Editing a nanobody against a Bacillota nuclease domain protein

The target is the Phage-Barnase-EndoU-ColicinE5/D-RelE like nuclease 2 domain-containing protein from Bacillota.

Target sequence, possibly one domain of the protein: MDILPKKKKESATDPYTTANTMAALEFDANDVCEELKAITVKDYAETMFDDRNAAAPPFFVFYRNIQTKDVYIKVKIRDKATGKVFCVSFHFVRYPKPSPLPYEG

Starting nanobody, numbered sequentially along the chain: QVQLQESGGGLVQAGGSLRLSCAASGSTISEYFSTWYRQAPGKQREWVATMVFGGPINYASSVEGRFTLSRDNAKNTVYLQMNSLKPEDTAVYYCNLINIVVGYWGQGTQVTVSS

Backbone model:
Amino acid sequence: MDILPKKKKESATDPYTTANTMAALEFDANDVCEELKAITVKDYAETMFDDRNAAAPPFFVFYRNIQTKDVYIKVKIRDKATGKVFCVSFHFVRYPKPSPLPYEG
Amino acid sequence: QVQLQESGGGLVQAGGSLRLSCAASGSTISEYFSTWYRQAPGKQREWVATMVFGGPINYASSVEGRFTLSRDNAKNTVYLQMNSLKPEDTAVYYCNLINIVVGYWGQGTQVTVSS
């Protein structure tokens, strides 16, 4: 399970960061992995293409409700080393999630 | 132990069509992102298309409108229909099944498009 490191200048008080979201949920990397395994197509929101590298796979964005709060999840297929998917973002939403999601039903 | 077997490659003239197949065993394809990559000699492997579970399908801009990714759950097989082929589509094509935790690769199938 791969989670990208926090951004260079993340604020320690900003609840909308991966590190602070995990702390608030009391999640370690294994807890995040279990939530990622539970993702279904109904959680899918959008695909974000990598403008810097057209040969790379895009990012895929999902939302899940965890402990009564919406969490923004962004993942990427890593094609250089292992081809594993890894979590780029896992954080509480700053603004309400889009509704309806494209495949929620 | 998921195993992937690609097939359907070959030699085709420009403007022609091929259908690649990726048959999976050992797991159900609906549990994965179904992805195709390609690699030409001396070039970096490049992403071609991905289906997110059974839902959204996305294509690289170089193949959009010409290539169609699909799957047949009953045959546990992923397909890449390639139309209007160009010499620059010449590459080894790789099937990749990946979920959040693990990923699997096929051995590749050669596609050669002659002018």

Every structure and binding outcome here comes from computation, and none from experiment.

Q: How does a mutant of the starting nanobody with Y59->A in CDR2 and V101->L in CDR3 fare?

A: It ranks about the same, so the start remains the running best. Binder residue 59 only grazes target F49, as tyrosine or alanine, and L101 rests against target K37 just as valine does. The tyrosine ring seems to add little to the interface.

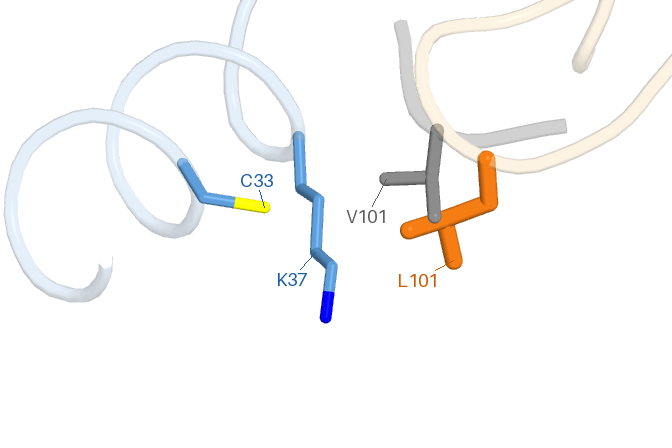
V101->L beside target C33 and K37, with the old side chain gray, the new one orange and target residues blue. These views use one predicted model apiece and draw its polar contacts as dashes; the description keeps to bonds found in a majority of the models.

Q: What happens with P56->V in CDR2 and N99->T in CDR3?

A: The mutant ranks worse and is dropped. V56 keeps proline's contacts with target Y44 and Y103, while residue 99 stays marginal, brushing target K84 as well as V85. The contacts do not explain the decline, though losing proline's rigidity may matter.

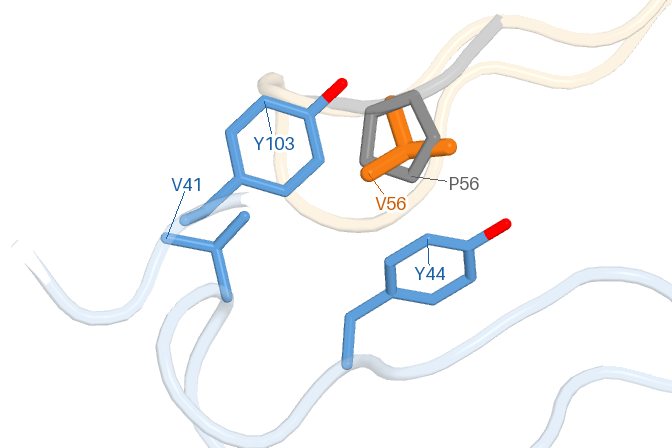
P56->V with target V41, Y44 and Y103.

Q: What is the effect of three CDR3 edits, I98->L, I100->Q and V101->Y?

A: Predicted affinity is lower, and none is kept. L98 retains target I77, G83 and V85 but loses K84. Q100 stays by target L36 and trades V85 for M1, while Y101 adds target C33 to K37. A polar amide may suit the greasy patch at L36 and V85 poorly, but any of the edits could be responsible.

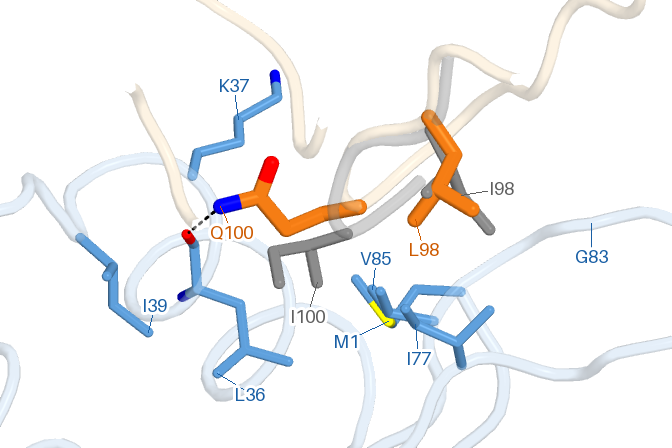
I100->Q and I98->L with target M1, L36, K37, I39, I77, G83 and V85.

Q: How does F33->L in CDR1 do alongside I100->L and V101->I?

A: The combination is predicted to be tolerated, without displacing the running best. L33 holds target F60 and I77 but loses F62. L100 shifts from target L36 and V85 to I39 and F62, and I101 adds target C33. Binder W105 also picks up target D79, K80 and A81, so gains may offset losses.

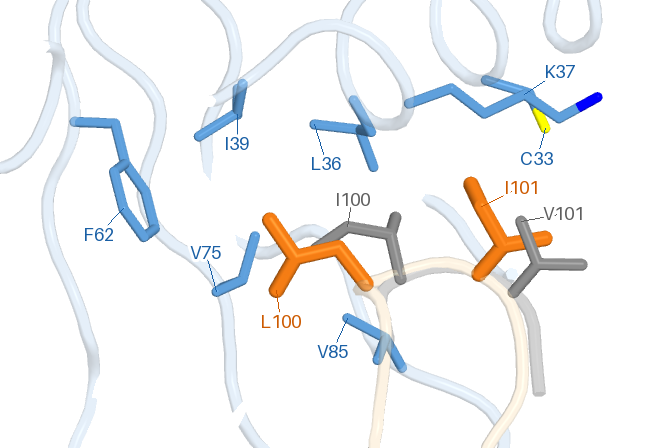
I100->L and V101->I with target C33, L36, K37, I39, F62, V75 and V85.

Q: What comes of pairing P56->L with I100->K?

A: This mutant ranks far worse and is discarded. It has no reliable docked arrangement from which to read new contacts. Plausibly, a charged lysine is unwelcome beside target L36 and V85, or leucine cannot replace proline against target Y44 and Y103.

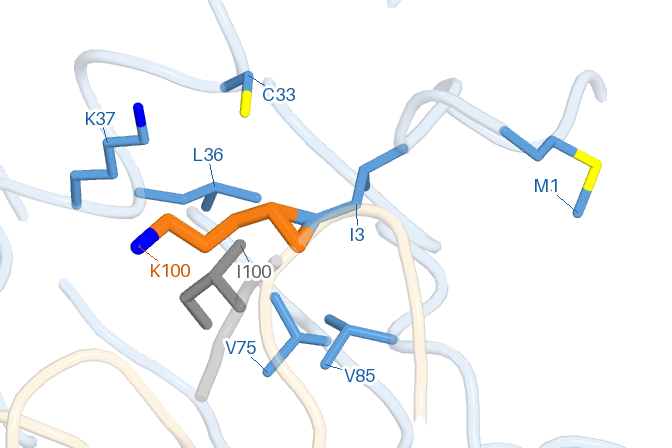
I100->K with target M1, I3, C33, L36, K37, V75 and V85.

Q: And F33->V together with P56->M?

A: The pair is predicted to be severely damaging, so the start stands. The model cannot place this binder with any certainty. Valine may be too short to cover target F60, F62 and I77 as phenylalanine does, and flexible methionine may be a poor substitute for proline by the target's tyrosines.

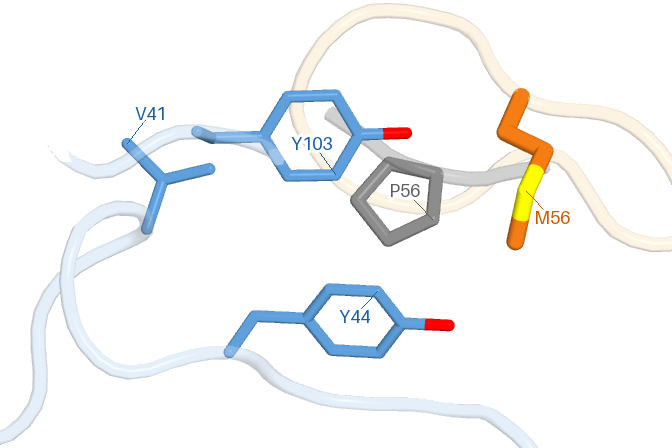
P56->M with target V41, Y44 and Y103.

Q: How does the nanobody respond to P56->V and N58->H, both in CDR2?

A: It ranks far lower, and both are dropped. V56 trades packing against target Y44 and Y103 for a backbone hydrogen bond to Y103. H58 touches target T47 and F49 but lacks asparagine's hydrogen bond to T47, and binder W47 loses its backbone bond to target A55. The drop exceeds that of the earlier P56->V mutant, which suggests histidine adds a cost.

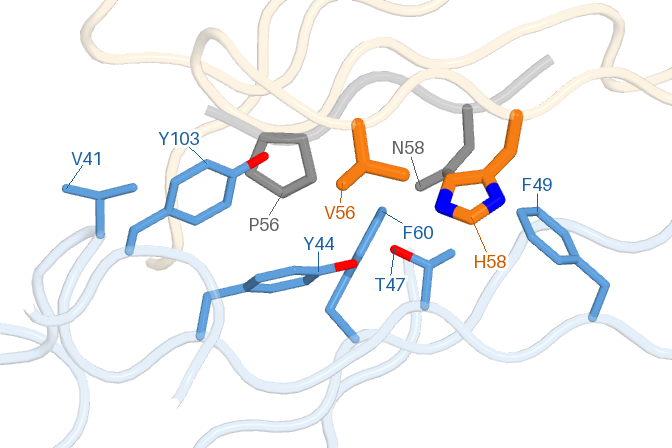
N58->H and P56->V with target V41, Y44, T47, F49, F60 and Y103.

Q: What does F53->H in CDR2 do when joined by I100->L?

A: The mutant ranks lower and is set aside. F53 lies against target T40, V41 and F62, whereas the smaller, more polar histidine only skims I39, T40 and V41. L100 keeps target V85 and exchanges L36 for V75. Since that leucine is tolerated in an earlier mutant, losing the phenyl ring is the likelier cause.

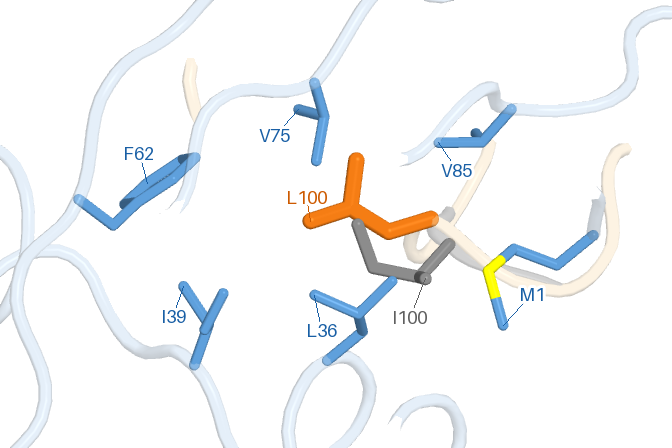
I100->L with target M1, L36, I39, F62, V75 and V85.

Q: Where do two added aromatics, G55->F in CDR2 and V101->Y, leave the design?

A: They are predicted to impair binding and are not kept. F55 settles against target V41 and Y103, which glycine hardly reaches, and Y101 adds a hydrogen bond to target K37. Binder W47 loses target A56, but the contacts offer little explanation. The loop may need a backbone shape that glycine adopts more easily.

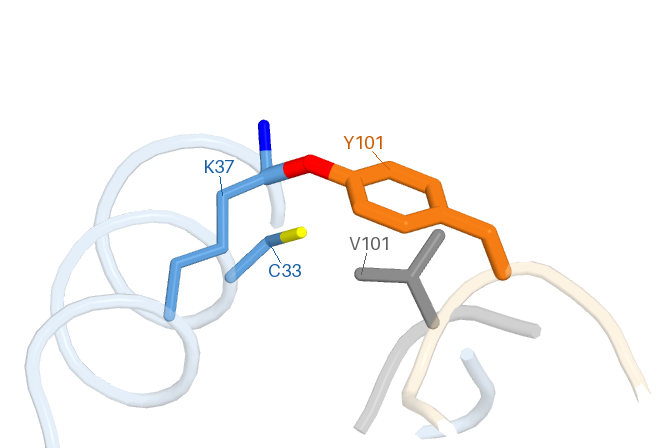
V101->Y with target C33 and K37.

Q: What follows from V52->Y in CDR2 with N99->M?

A: The mutant ranks worse, leaving the running best unchanged. It also docks differently. V52 touches target F60 and F62, whereas Y52 meets F49, P58 and F60. Residue 99, formerly at the fringe of target V85, now contacts I39, T40, V41 and F62. The larger side chains may not fit the original arrangement.

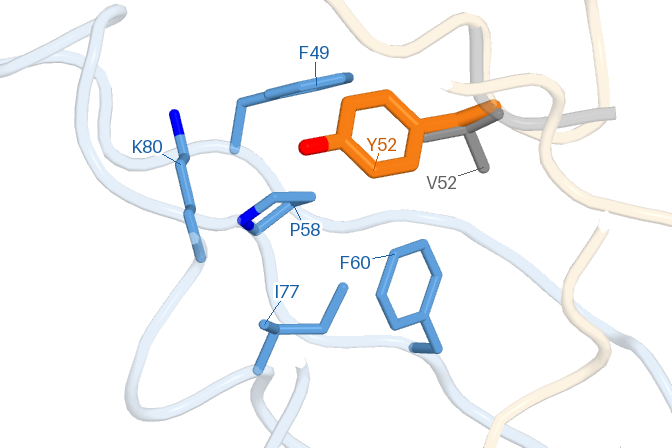
V52->Y, with the old binder laid onto the new pose, among target F49, P58, F60, I77 and K80.

Q: How do F53->R and N58->H fare together?

A: Predicted affinity is far lower, and neither is retained. R53 hydrogen bonds to the backbone of target I39 but gives up the packing against T40, V41 and F62. H58 stays against target T47 while its hydrogen bond moves to Y44. As with histidine at 53, a polar side chain appears to be a poor replacement for phenylalanine.

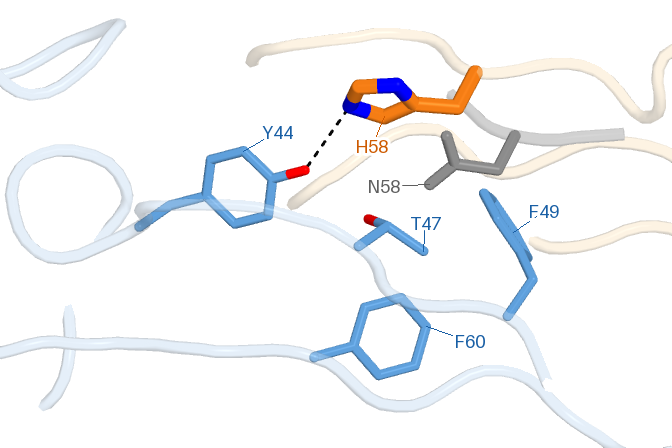
N58->H with target Y44, T47, F49 and F60.

Q: What about N58->S with I100->L?

A: The ranking is essentially unchanged, and the start stays. S58 loses the hydrogen bond to target T47 and only lightly touches T47, F49 and F60. L100 adds target I39 and V75 to L36 and V85. Either that bond is dispensable or the wider hydrophobic contact compensates for it.

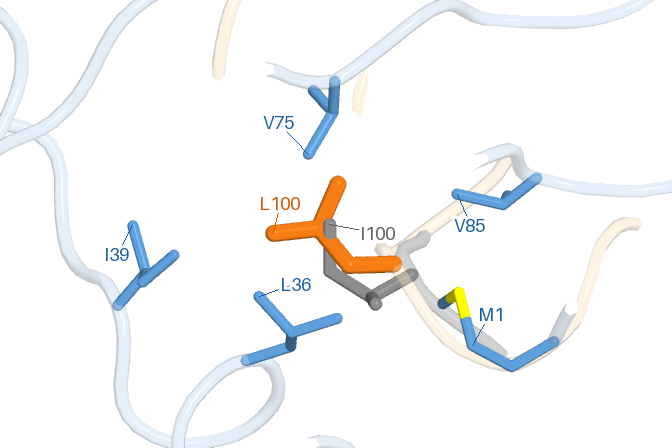
I100->L with target M1, L36, I39, V75 and V85.

Q: What results from V52->I with V102->D in CDR3?

A: The mutant ranks better and becomes the running best, carrying both edits. I52 keeps target F60 and F62, and its extra carbon extends it to Y44. Residue 102 has no lasting target contact before or after. Elsewhere, binder R45 forms a salt bridge with target D79, and binder F33 loses target F62. Better filling of the aromatic patch is plausible, but an indirect effect of D102 cannot be excluded.

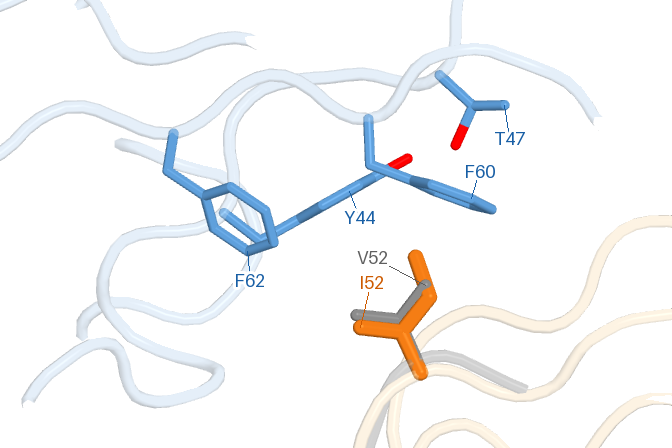
V52->I with target Y44, T47, F60 and F62.

Q: On this new background, what do F33->G, I52->K and Y59->F do?

A: They are predicted to impair binding severely and are dropped. No trustworthy complex emerges. Glycine removes the ring that covers target F60 and I77, and lysine puts a charge where isoleucine meets target Y44, F60 and F62. Either seems more disruptive than the edit at 59, which only grazes target F49 in the running best.

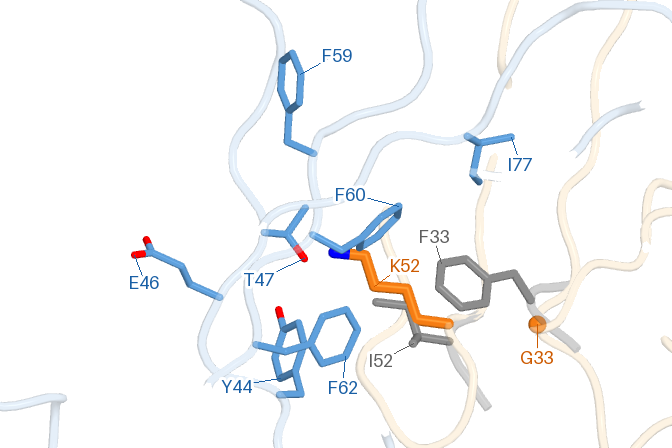
I52->K and F33->G, with the mutant laid onto the earlier design's pose, among target Y44, E46, T47, F59, F60, F62 and I77.

Q: What happens if I52->V restores valine while N58->H is added?

A: This ranks lower, so I52 and N58 stay. V52 loses target Y44, and the salt bridge from binder R45 to target D79 disappears. H58 hydrogen bonds to target Y44 and T47 but loses F49. Every mutant with H58 so far ranks lower, although here the reversion alone could account for it.

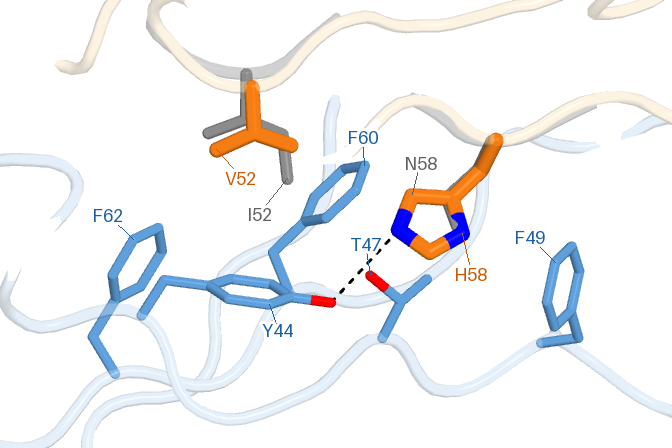
I52->V and N58->H with target Y44, T47, F49, F60 and F62.

Q: How does a mutant with F33->L, Y59->F and N99->L compare?

A: It ranks far worse and is discarded. L33 keeps target I77 but loses F60, and F59 still only grazes target F49. L99 gives up asparagine's faint contact with target K84 and V85, and the binder R45 salt bridge is lost. L33 is tolerated earlier, when it still reaches F60, so its effect may depend on the accompanying edits.

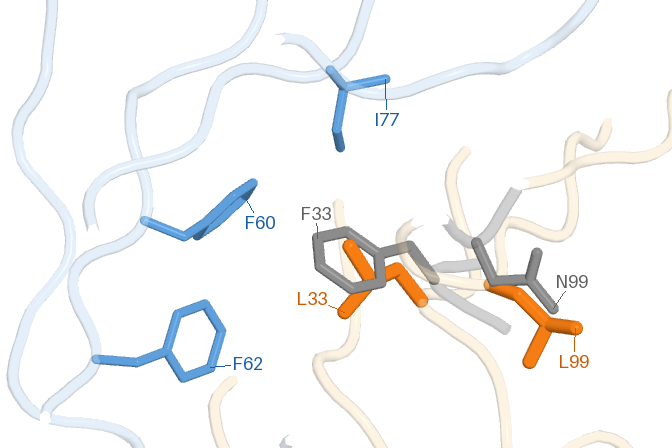
F33->L and N99->L with target F60, F62 and I77.

Q: What is the effect of shrinking two CDR3 side chains, I98->A and I100->V?

A: The pair is predicted to improve binding, and both join the running best. A98 keeps target K84 but loses I77, G83 and V85. V100 retains target M1 and L36, exchanging V85 for C33 and K37. Binder F33 gains target F62 and V75, and binder N96 hydrogen bonds to the backbone of target G83, though the R45 salt bridge goes. Smaller side chains may let CDR3 sit closer to the target strand.

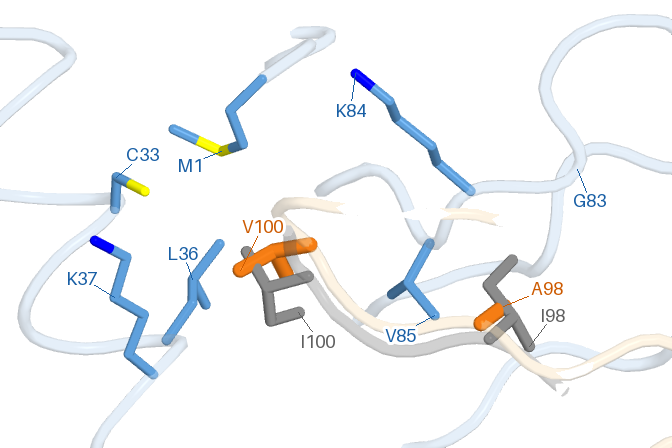
I100->V and I98->A with target M1, C33, L36, K37, G83, K84 and V85.

Q: What do I52->P and I57->T in CDR2 do together with N99->S?

A: The mutant ranks higher, and all three are carried forward. P52 keeps target F60 but loses Y44 and F62, and residue 57 makes no lasting target contact either way. S99 preserves the backbone hydrogen bond that N99 makes with target V85 in the preceding design. Binder F53 gains target V41, and binder A98 gains target I77. Proline may steady CDR2, but no edit is isolated, and contact from residue 52 to target Y44 evidently is not required.

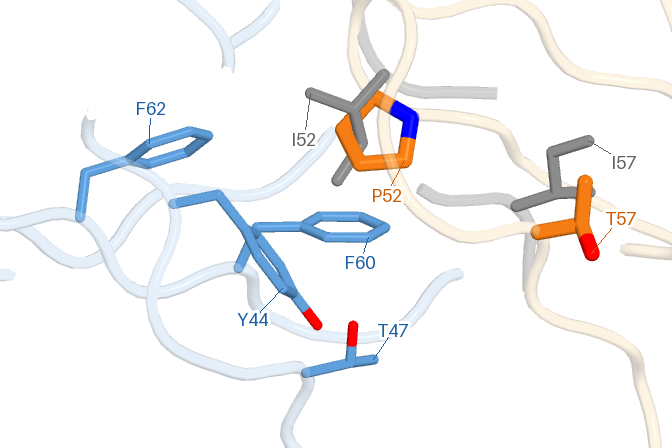
I52->P and I57->T with target Y44, T47, F60 and F62.

This mutant is the overall best. It ranks far better than the start and has a confidently predicted interface, carrying V52->P, I57->T, I98->A, N99->S, I100->V and V102->D.

Final sequence: QVQLQESGGGLVQAGGSLRLSCAASGSTISEYFSTWYRQAPGKQREWVATMPFGGPTNYASSVEGRFTLSRDNAKNTVYLQMNSLKPEDTAVYYCNLASVVDGYWGQGTQVTVSS

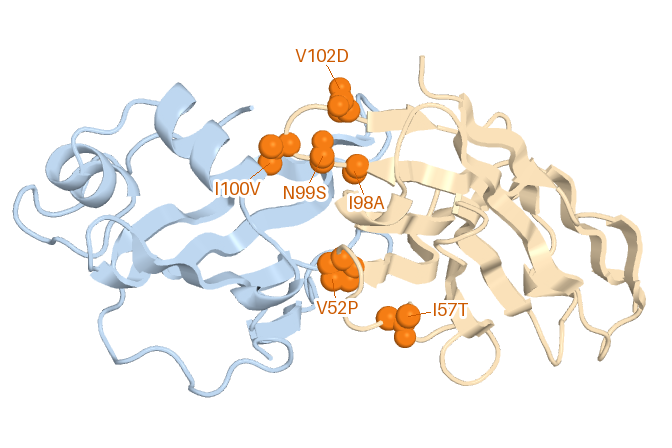
The whole final complex, with the target pale blue, the binder pale orange and side chains that differ from the start as orange spheres.

For this target, the predictions favor hydrophobic cover of the strand residues F60, F62, V75, I77 and V85. Binder F33 spans these, while binder T50 and P52 meet target F60, and binder F53 covers target I39, T40, V41 and F62. Phenylalanine is the safest choice at 33 and 53, and isoleucine or proline suits 52. Binder P56 against target Y44 and Y103, and N58 against target T47, are worth keeping. Every mutant retains framework Y37, E46 and W47, which face the target loop around A55 to P58.

In CDR3, the predictions favor small residues: A98 by target I77 and K84, backbone bonding from S99 to target V85, and aliphatic side chains at 100 and 101 by target L36 and K37. They disfavor mutants that replace binder P56, put polar or charged groups at 53 or 100, place lysine at 52 or histidine at 58, or add aromatic bulk at 52, 55 or 101. Because the edits always come in combination, each of these preferences is an inference.